An aspartate on one helix of the target, a DUF7344 domain-containing protein from unclassified Halobacteriales, sets a negative charge right beside a patch of valine, leucine and proline. A 94-residue minibinder covers this site with its strands and loops. All structures and outcomes here are computed, not measured: each change is judged by how a structure prediction rates the interface.

Target: MTEGPAGLPEDVIEDLVADEGCRAVLSHLAAREDPATVDDLARALAAREAGVPEDAVADEAVTTHREALFQRHLPKLTPTGVVEYDSLLCTVALDTDDERLRSRLQPFLVGTPAIRPRP

Starting binder: MLAEVEIRLADGRRARLQFHRYRLASAPPGKDVYFLTLIVEGPGRRREATRPLKPDELGDEAAVEAAFEALRREGRISRADMRRLARRLRERLR

Co-folded model of the target and the binder:
């Protein structure tokens, strides 16, 4: 009763937002106007995890996140239709107008982690 | 991905119909969500459409046919081609 017939099921929305990796991908894509290459995504995720600027990220960390994208995050995200993966260009773009998903991502966009204290 | 079937359209485009299982991390088995995805590709052009199906909708012919029709409209393929894809998918899943 919380989703329409054509909309993404609420359970899937909750599951994606709860998955830290998928959430990070979606948040990064939602802050952009353009598709991101998988390599750009991997660097952004690695930088977020390490707490450093993207240009300070070790190449090994980028490789680890690239593997995670191909093996876990993209296989979980692409069947839902929330992202589009272009295998020719090796790019990913946000492909959803679902306001519930976008609303759930809002706290994780630019500037949001600096507001929440960490233990 | 549980299954994928493919046909070639009369105009040379390729149409692929995929059936996916999405496992909810916090739910027991049998609570999965399923997705049907239609991909239509030609030179310099790609269309992709996706529709979810809950487990109880898999056995509901009206729900499945509505999903196929929505995919067909978004992918801009003929009803005959969509029926070919749907038939092949059902055979793969037997």
């Amino acid at each position: 009763m919380t989703e329409g017939p054509a909309g993404l099921p609420e359970d899937v929305i909750e599951d994606l937002v709860a998955d830290e990796g998928c959430r990070a991908v979606l948040s990064h894509l939602a802050a952009r106007e353009d598709p991101a290459t998988v390599d750009d995504l991997a660097r952004a995720l690695a930088a977020r995890e390490a707490g450093v600027p993207e240009d300070a990220v070790a190449d090994e960390a980028v490789t680890t996140h690239r593997e995670a994208l191909f093996q876990r995050h993209l296989p979980k995200l692409t069947p839902t239709g929330v992202v589009e993966y272009d295998s020719l260009l090796c790019t990913v773009a946000l492909d959803t107008d679902d306001e519930r998903l976008r609303s759930r991502l809002q706290p994780f966009l630019v500037g949001t982690p600096a507001i929440r204290p960490r233990p | 991905m549980l299954a994928e079937v493919e046909i070639r359209l009369a105009d040379g485009r390729r149409a692929r119909l995929q059936f996916h299982r999405y496992r909810l991390a916090s739910a027991p088995p049998g609570k999965d969500v399923y997705f049907l995805t239609l991909i239509v590709e030609g030179p310099g052009r790609r269309r992709e459409a996706t529709r979810p199906l809950k487990p109880d909708e898999l056995g509901d012919e009206a729900a499945v046919e509505a999903a196929f029709e929505a995919l067909r409209r978004e992918g801009r393929i003929s009803r005959a081609d969509m029926r070919r894809l749907a038939r092949r998918l059902r055979e793969r899943l037997r």

That aspartate is the target's Asp15. Each variant makes one or more swaps in the binder and is compared with the parent, the best design so far.

Problem: Leu24 lies against the target's Asp11, Val12 and Asp15, and Phe35 against its Leu8, Val12, Pro79 and Thr80. What follows from Leu24 to Arg with Phe35 to Leu?

Solution: The pair is predicted to weaken binding sharply, and no reliable pose emerges. Arginine might seem to suit the aspartates, but both swaps disturb nonpolar contacts around Val12, and either could be responsible. The parent stays.

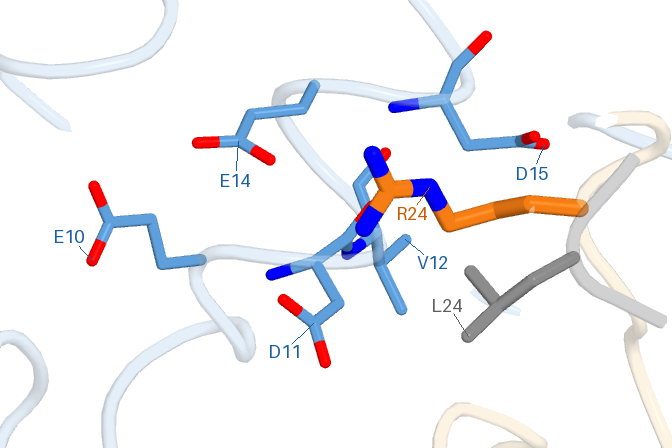
Leu24 to Arg on the parent's pose near target Asp11, Val12 and Asp15, with the old side chain gray, the new orange and the target blue. Dashes in these pictures mark polar contacts in a single prediction; some don't hold up in repeat predictions, and the text doesn't count them.

Problem: Ser26 grazes target Asp15, Thr50 rests on Gly81, and Pro52 on Pro9. What about Ser26 to Asn, Thr50 to Val and Pro52 to Ala?

Solution: This variant is predicted to strengthen binding and becomes the parent. Asn26 and Ala52 keep the old contacts, while Val50 brushes target Pro79, Thr80 and Gly81. Replacing a hydroxyl with a methyl may suit that surface, though no single swap can be credited.

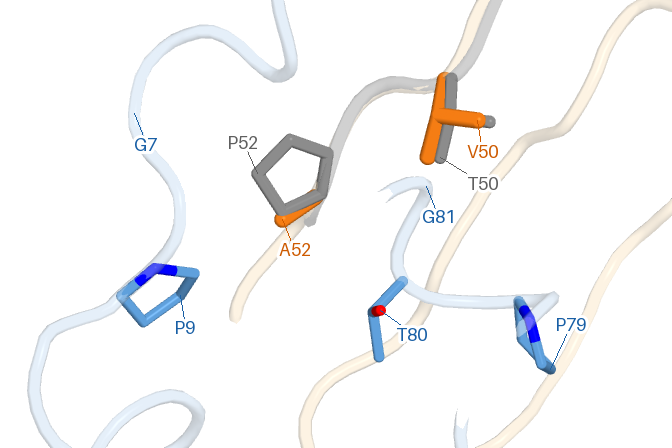
Thr50 to Val and Pro52 to Ala near target Pro9, Pro79, Thr80 and Gly81.

Problem: Glu74, on a binder helix, touches target Glu3. What does Glu74 to Asp do?

Solution: Predicted binding is essentially unchanged, so the parent stays. The shorter acid only skims target Pro5, suggesting that this peripheral contact matters little.

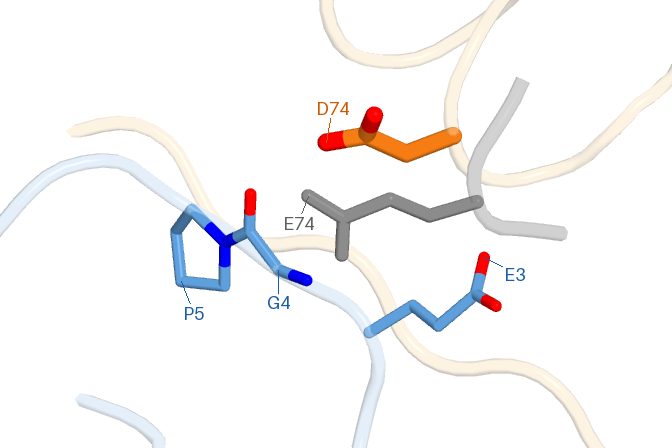
Glu74 to Asp near target Glu3 and Pro5.

Problem: His20 meets target Pro79, Phe35 covers the nonpolar patch, and Val50 skims its edge. How do His20 to Val, Phe35 to Glu and Val50 to Thr fare?

Solution: They are predicted to weaken binding greatly, leaving no dependable pose, and are dropped. Burying a charge against the target's Leu8 and Val12 is a plausible cost, but the other swaps may contribute.

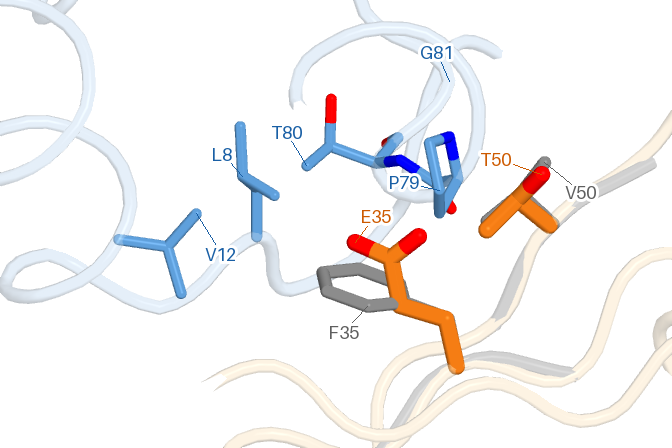
Phe35 to Glu and Val50 to Thr on the parent's pose, near target Leu8, Val12, Pro79 and Thr80.

Problem: The binder's Leu9, in a strand, and Gly30, in a loop, make no lasting contact with the target. What comes of Leu9 to Ala with Gly30 to Glu?

Solution: Together they are predicted to strengthen binding, giving a new parent. Neither new residue touches the target steadily, so the contacts do not explain the gain.

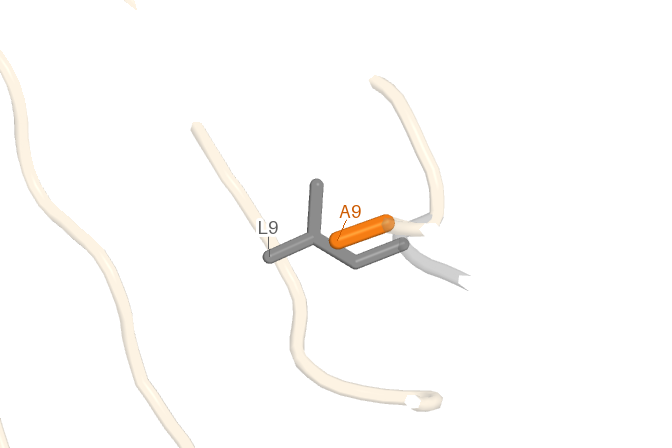
Leu9 to Ala, with the old binder overlaid on the new pose and no target residue close enough to draw.

Problem: Tyr22 lies across target Val12, Asp15, Leu16, Lys76 and Thr80, hydrogen bonding to Asp15 and Lys76. Leu24 and Phe35 share Val12 with it. What happens with Tyr22 to Ala, Leu24 to Ile and Phe35 to Tyr?

Solution: The variant is predicted to weaken binding severely, has no credible pose, and is set aside. Alanine removes a ring and its hydroxyl, probably leaving a gap, although the three effects cannot be separated.

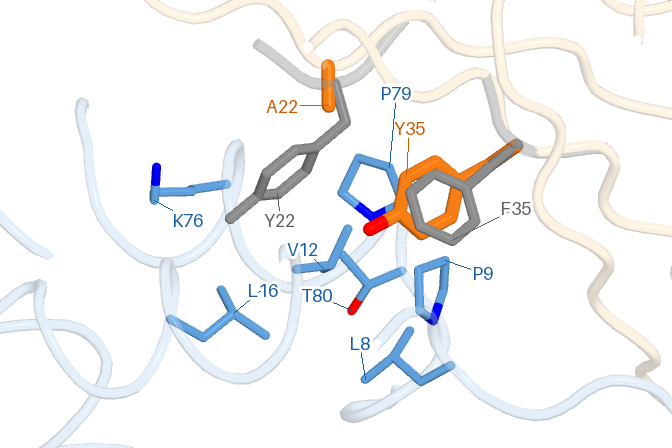
Tyr22 to Ala and Phe35 to Tyr on the parent's pose, near target Leu8, Val12, Leu16 and Lys76.

Problem: With the same contacts in play, what does Tyr22 to Val do alone?

Solution: This one swap is predicted to weaken binding drastically, again without a trustworthy pose, and the parent stays. Valine is nonpolar but probably too short to span the target's two helices, and its side chain cannot hydrogen bond to Asp15.

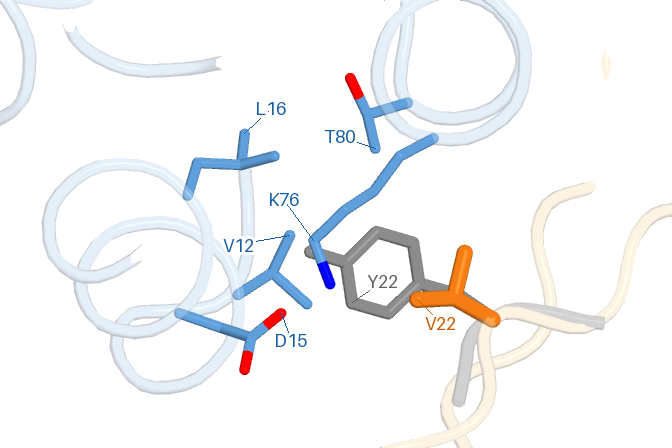
Tyr22 to Val on the parent's pose, near target Val12, Asp15, Leu16, Lys76 and Thr80.

Problem: Leu24 contacts target Asp11, Val12 and Asp15, Glu48 sits near the like charges of Glu84 and Asp95, and Arg51 leans on Pro5. What about Leu24 to Met, Glu48 to Asp and Arg51 to Pro?

Solution: The combination is predicted to weaken binding and is not kept. The pose shifts: Met24 misses Val12, Asp48 has no steady partner, and Pro51 meets target Pro9 while Ala52 leaves it. The lost Val12 contact may matter, as may proline, which lacks the backbone hydrogen that strands use for pairing.

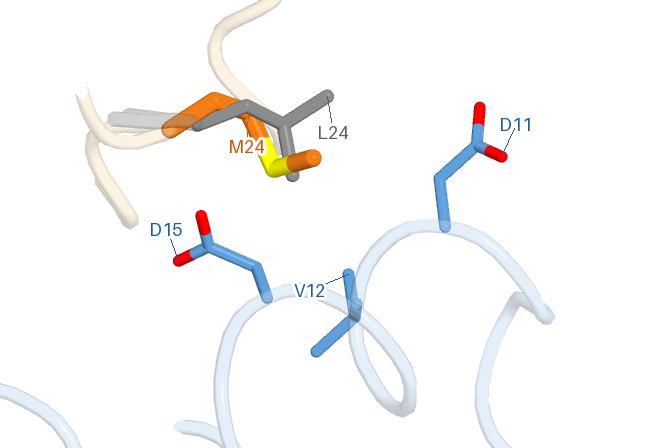
Leu24 to Met near target Asp11, Val12 and Asp15.

Problem: Phe35 bridges the target's Leu8 and Val12 to its Pro79 and Thr80, with Val50 lightly touching the latter pair. What results from Phe35 to Tyr with Val50 to Ala?

Solution: These swaps are predicted to weaken binding heavily, so the parent stays. Tyr35 touches target Leu8, Pro9 and Val12 and hydrogen bonds to the Thr80 backbone, while Ala50 meets Gly7. The binder shifts, its Met1 gaining target Pro79 and its Arg16 pairing with Asp95, but His20 loses Pro79 and Tyr22 no longer rests on Lys76. The new contacts apparently cannot repay the disturbed fit.

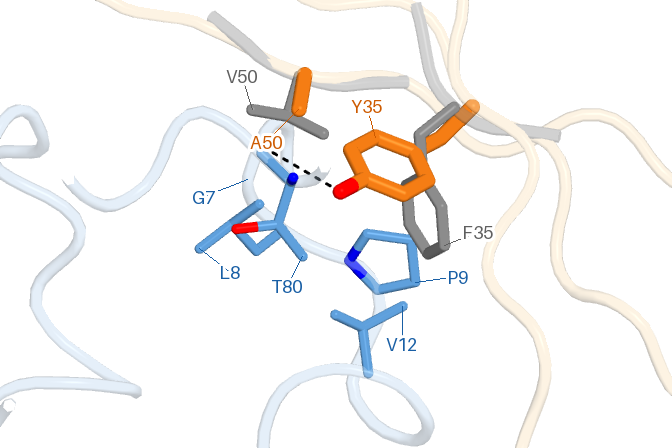
Phe35 to Tyr and Val50 to Ala, with the old binder on the new pose, near target Gly7, Leu8, Val12 and Thr80.

Problem: His20 rests on target Pro79, and Leu24 on Asp11, Val12 and Asp15. How does His20 to Leu with Leu24 to Glu turn out?

Solution: It is predicted to weaken binding by a wide margin, yields no reliable pose, and is discarded. Glutamate beside two aspartates would be expected to repel them, though losing His20 may also hurt.

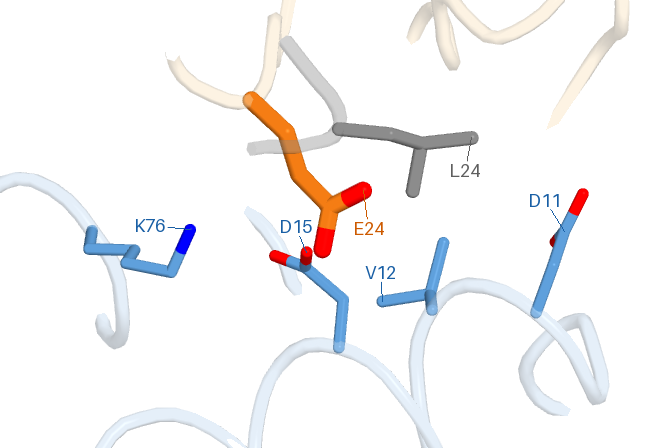
Leu24 to Glu on the parent's pose, near target Asp11, Val12 and Asp15.

Problem: Phe35 touches target Leu8, Val12, Pro79 and Thr80, while Arg73 has no steady partner there. What do Phe35 to Leu and Arg73 to Met do?

Solution: They are predicted to weaken binding, and the parent stands. Leu35 keeps Pro79 and Thr80 but loses Leu8 and Val12, and Met73 makes no lasting contact. The binder's Thr37 gains a hydrogen bond to the Pro79 backbone, seemingly too little to compensate.

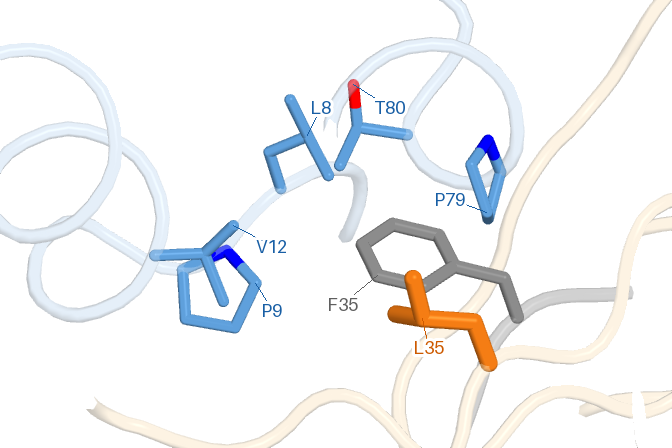
Phe35 to Leu near target Leu8, Val12, Pro79 and Thr80.

Problem: His20 meets target Pro79, Val50 skims Pro79 through Gly81, and Arg51 touches Pro5. What follows from His20 to Phe, Val50 to Asp and Arg51 to Ile?

Solution: The three are predicted to weaken binding greatly and are dropped. In a shifted pose, Phe20 keeps Pro79, Asp50 only grazes Thr80, and Ile51 loses contact, while the binder's Arg47 reaches target Thr78 and Gly81. A charge at position 50, with no complementary partner, is one possible cause.

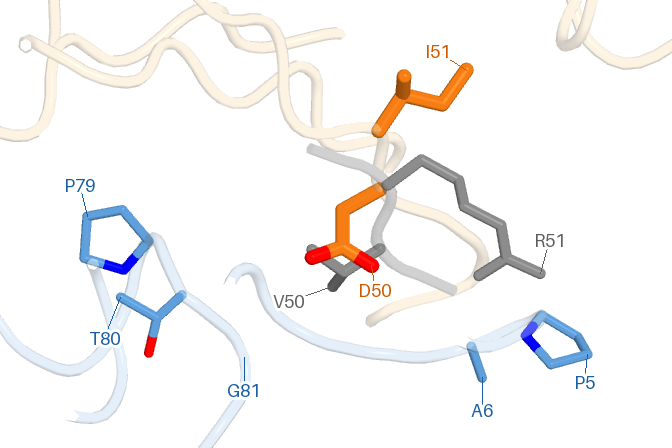
Val50 to Asp and Arg51 to Ile near target Pro5, Pro79, Thr80 and Gly81.

Problem: Leu24 sits in a loop against target Asp11, Val12 and Asp15. What does Leu24 to His do alone?

Solution: Histidine is predicted to weaken binding sharply, with no convincing pose, so leucine stays. Despite the neighboring acids, this spot seems to need leucine's shape and nonpolar contact with Val12, which a flat, polar ring may not supply.

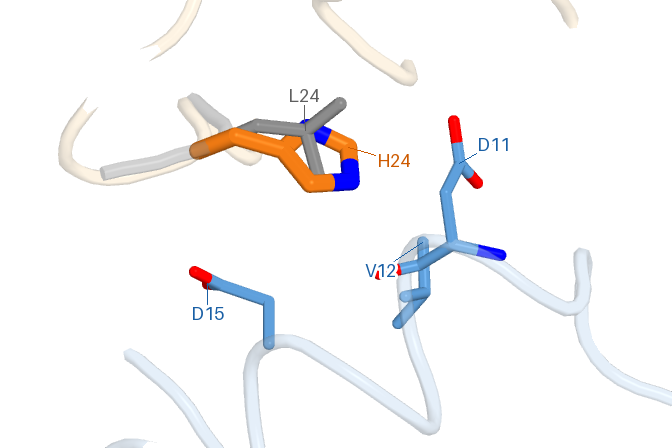
Leu24 to His on the parent's pose, near target Asp11, Val12 and Asp15.

Problem: In the current parent, neither Arg73 nor Glu74 touches the target steadily. What about Arg73 to Gln with Glu74 to Arg?

Solution: Predicted binding hardly moves, and the parent is retained. Neither new side chain finds a partner, consistent with this part of the helix lying outside the interface.

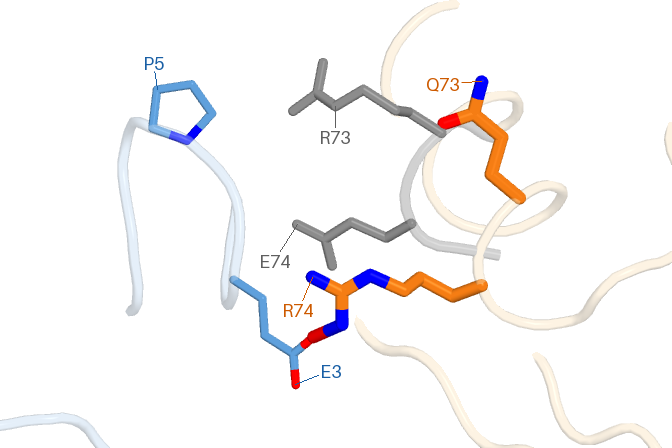
Arg73 to Gln and Glu74 to Arg, with target Glu3 and Pro5.

Problem: Glu48, on a binder strand, lies close to target Glu84 and Asp95. What is the effect of Glu48 to Arg?

Solution: The swap is predicted to strengthen binding, and this variant becomes the parent. Arg48 forms a salt bridge with Asp95, lies along Glu84 and hydrogen bonds to the target's Val83 backbone. Repulsion likely gives way to attraction, with arginine long enough to reach all three.

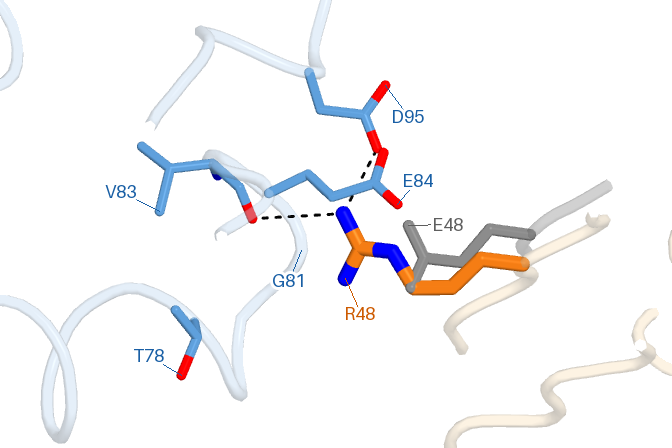
Glu48 to Arg near target Val83, Glu84 and Asp95.

Problem: Tyr22 spans the target's helices and bonds to Asp15, Arg48 pairs with Asp95, and Val50 brushes Pro79 through Gly81. How do Tyr22 to Trp, Arg48 to Ser and Val50 to Phe fare?

Solution: The variant is predicted to weaken binding severely, lacks a dependable pose, and is not kept. Two bulkier side chains may crowd the interface while serine gives up the salt bridge, but their shares are unknown.

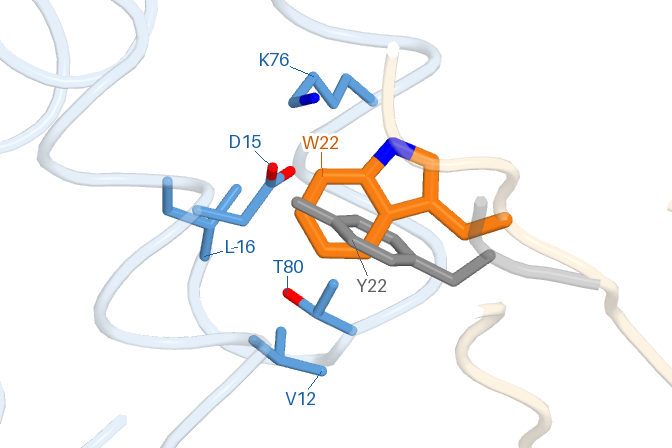
Tyr22 to Trp on the parent's pose, near target Val12, Asp15, Leu16, Lys76 and Thr80.

Problem: Arg51 leans on Pro5, in a loop near the start of the target. What does Arg51 to Trp do?

Solution: It is predicted to leave binding about the same, so arginine stays. Trp51 covers target Pro5 and Ala6, and Tyr22 regains its intermittent hydrogen bond to Lys76. Extra contact with this possibly flexible loop seems to add little.

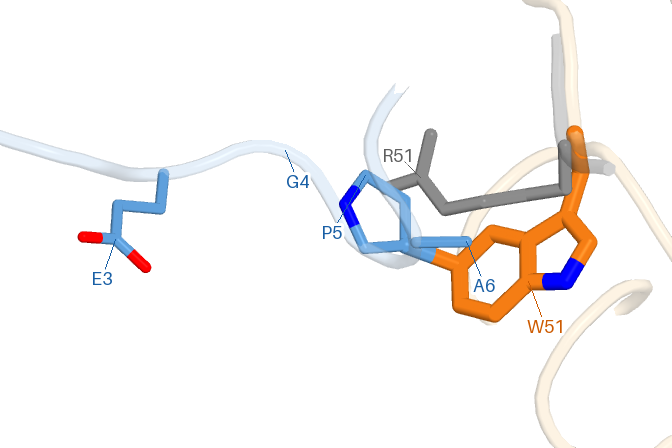
Arg51 to Trp near target Pro5 and Ala6.

Problem: Phe35 still contacts target Leu8, Val12, Pro79 and Thr80. What happens with Phe35 to Leu by itself?

Solution: Leucine is predicted to weaken binding, and phenylalanine stays. Leu35 again holds only Pro79 and Thr80, although Tyr22 picks up the Lys76 hydrogen bond. With the swap isolated, the likely lesson is that the larger ring is needed to reach both sides of the patch.

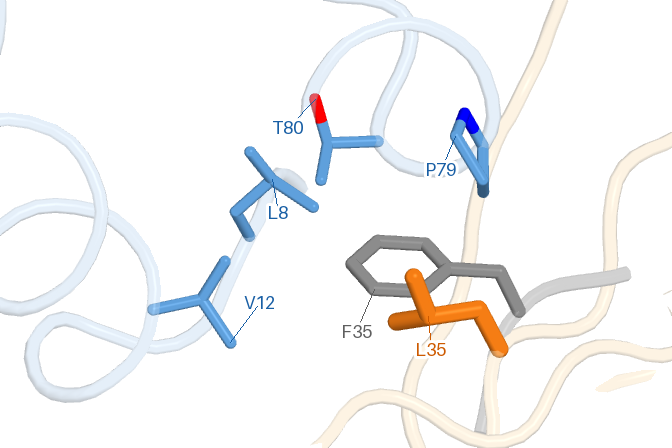
Phe35 to Leu near target Leu8, Val12, Pro79 and Thr80.

Problem: Arg46, in a binder loop, forms a salt bridge with target Glu84. What comes of Arg46 to Tyr?

Solution: No clear change in binding is predicted, and the parent stays. Tyr46 only grazes Glu84, while Tyr22 bonds to target Lys76 and the binder's Ala70 meets Pro5. The salt bridge may be worth little, or these gains may offset its loss.

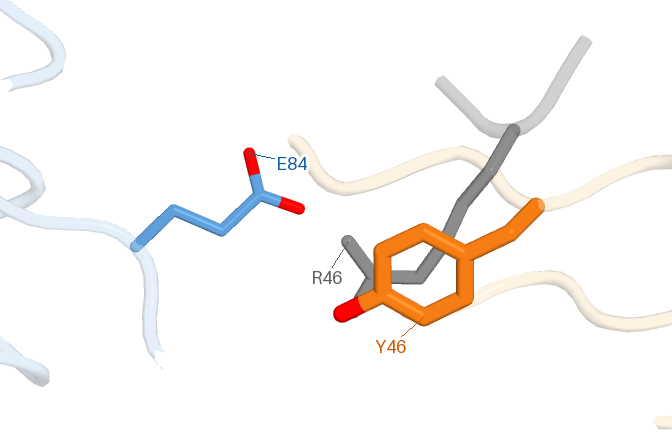
Arg46 to Tyr near target Glu84.

The best design carries Leu9 to Ala, Ser26 to Asn, Gly30 to Glu, Glu48 to Arg, Thr50 to Val and Pro52 to Ala. It has a confidently modelled interface and is predicted to bind far more strongly than the starting binder.

Final binder: MLAEVEIRAADGRRARLQFHRYRLANAPPEKDVYFLTLIVEGPGRRRRAVRALKPDELGDEAAVEAAFEALRREGRISRADMRRLARRLRERLR

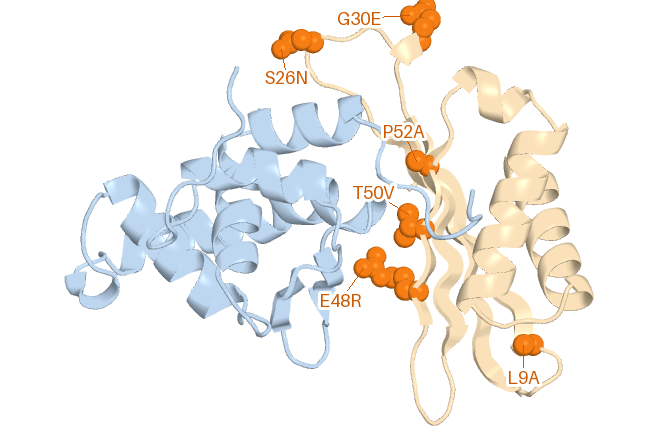
The final complex, with the target pale blue, the binder pale orange and the changed side chains as orange spheres.

The predictions favor three binder side chains gathered around the target's Val12. Tyr22 supplies a ring that spans two helices and a hydroxyl for Asp15, Leu24 gives nonpolar contact between the aspartates, and Phe35 reaches from Leu8 to Pro79 and Thr80. The binder's Val33 also touches Val12, and its Ala25 backbone bonds to Asp15, though neither is varied here.

Beside this core, the predictions favor a long, positive side chain at position 48, facing target Glu84 and Asp95. His20 and Val50 are reasonable to keep near Pro79, although neither is tested alone. Positions 46, 51, 73 and 74 appear more tolerant. The changes to avoid are shrinking the rings at 22 and 35, putting polar or charged groups at 24, and facing the target's acids with another acid.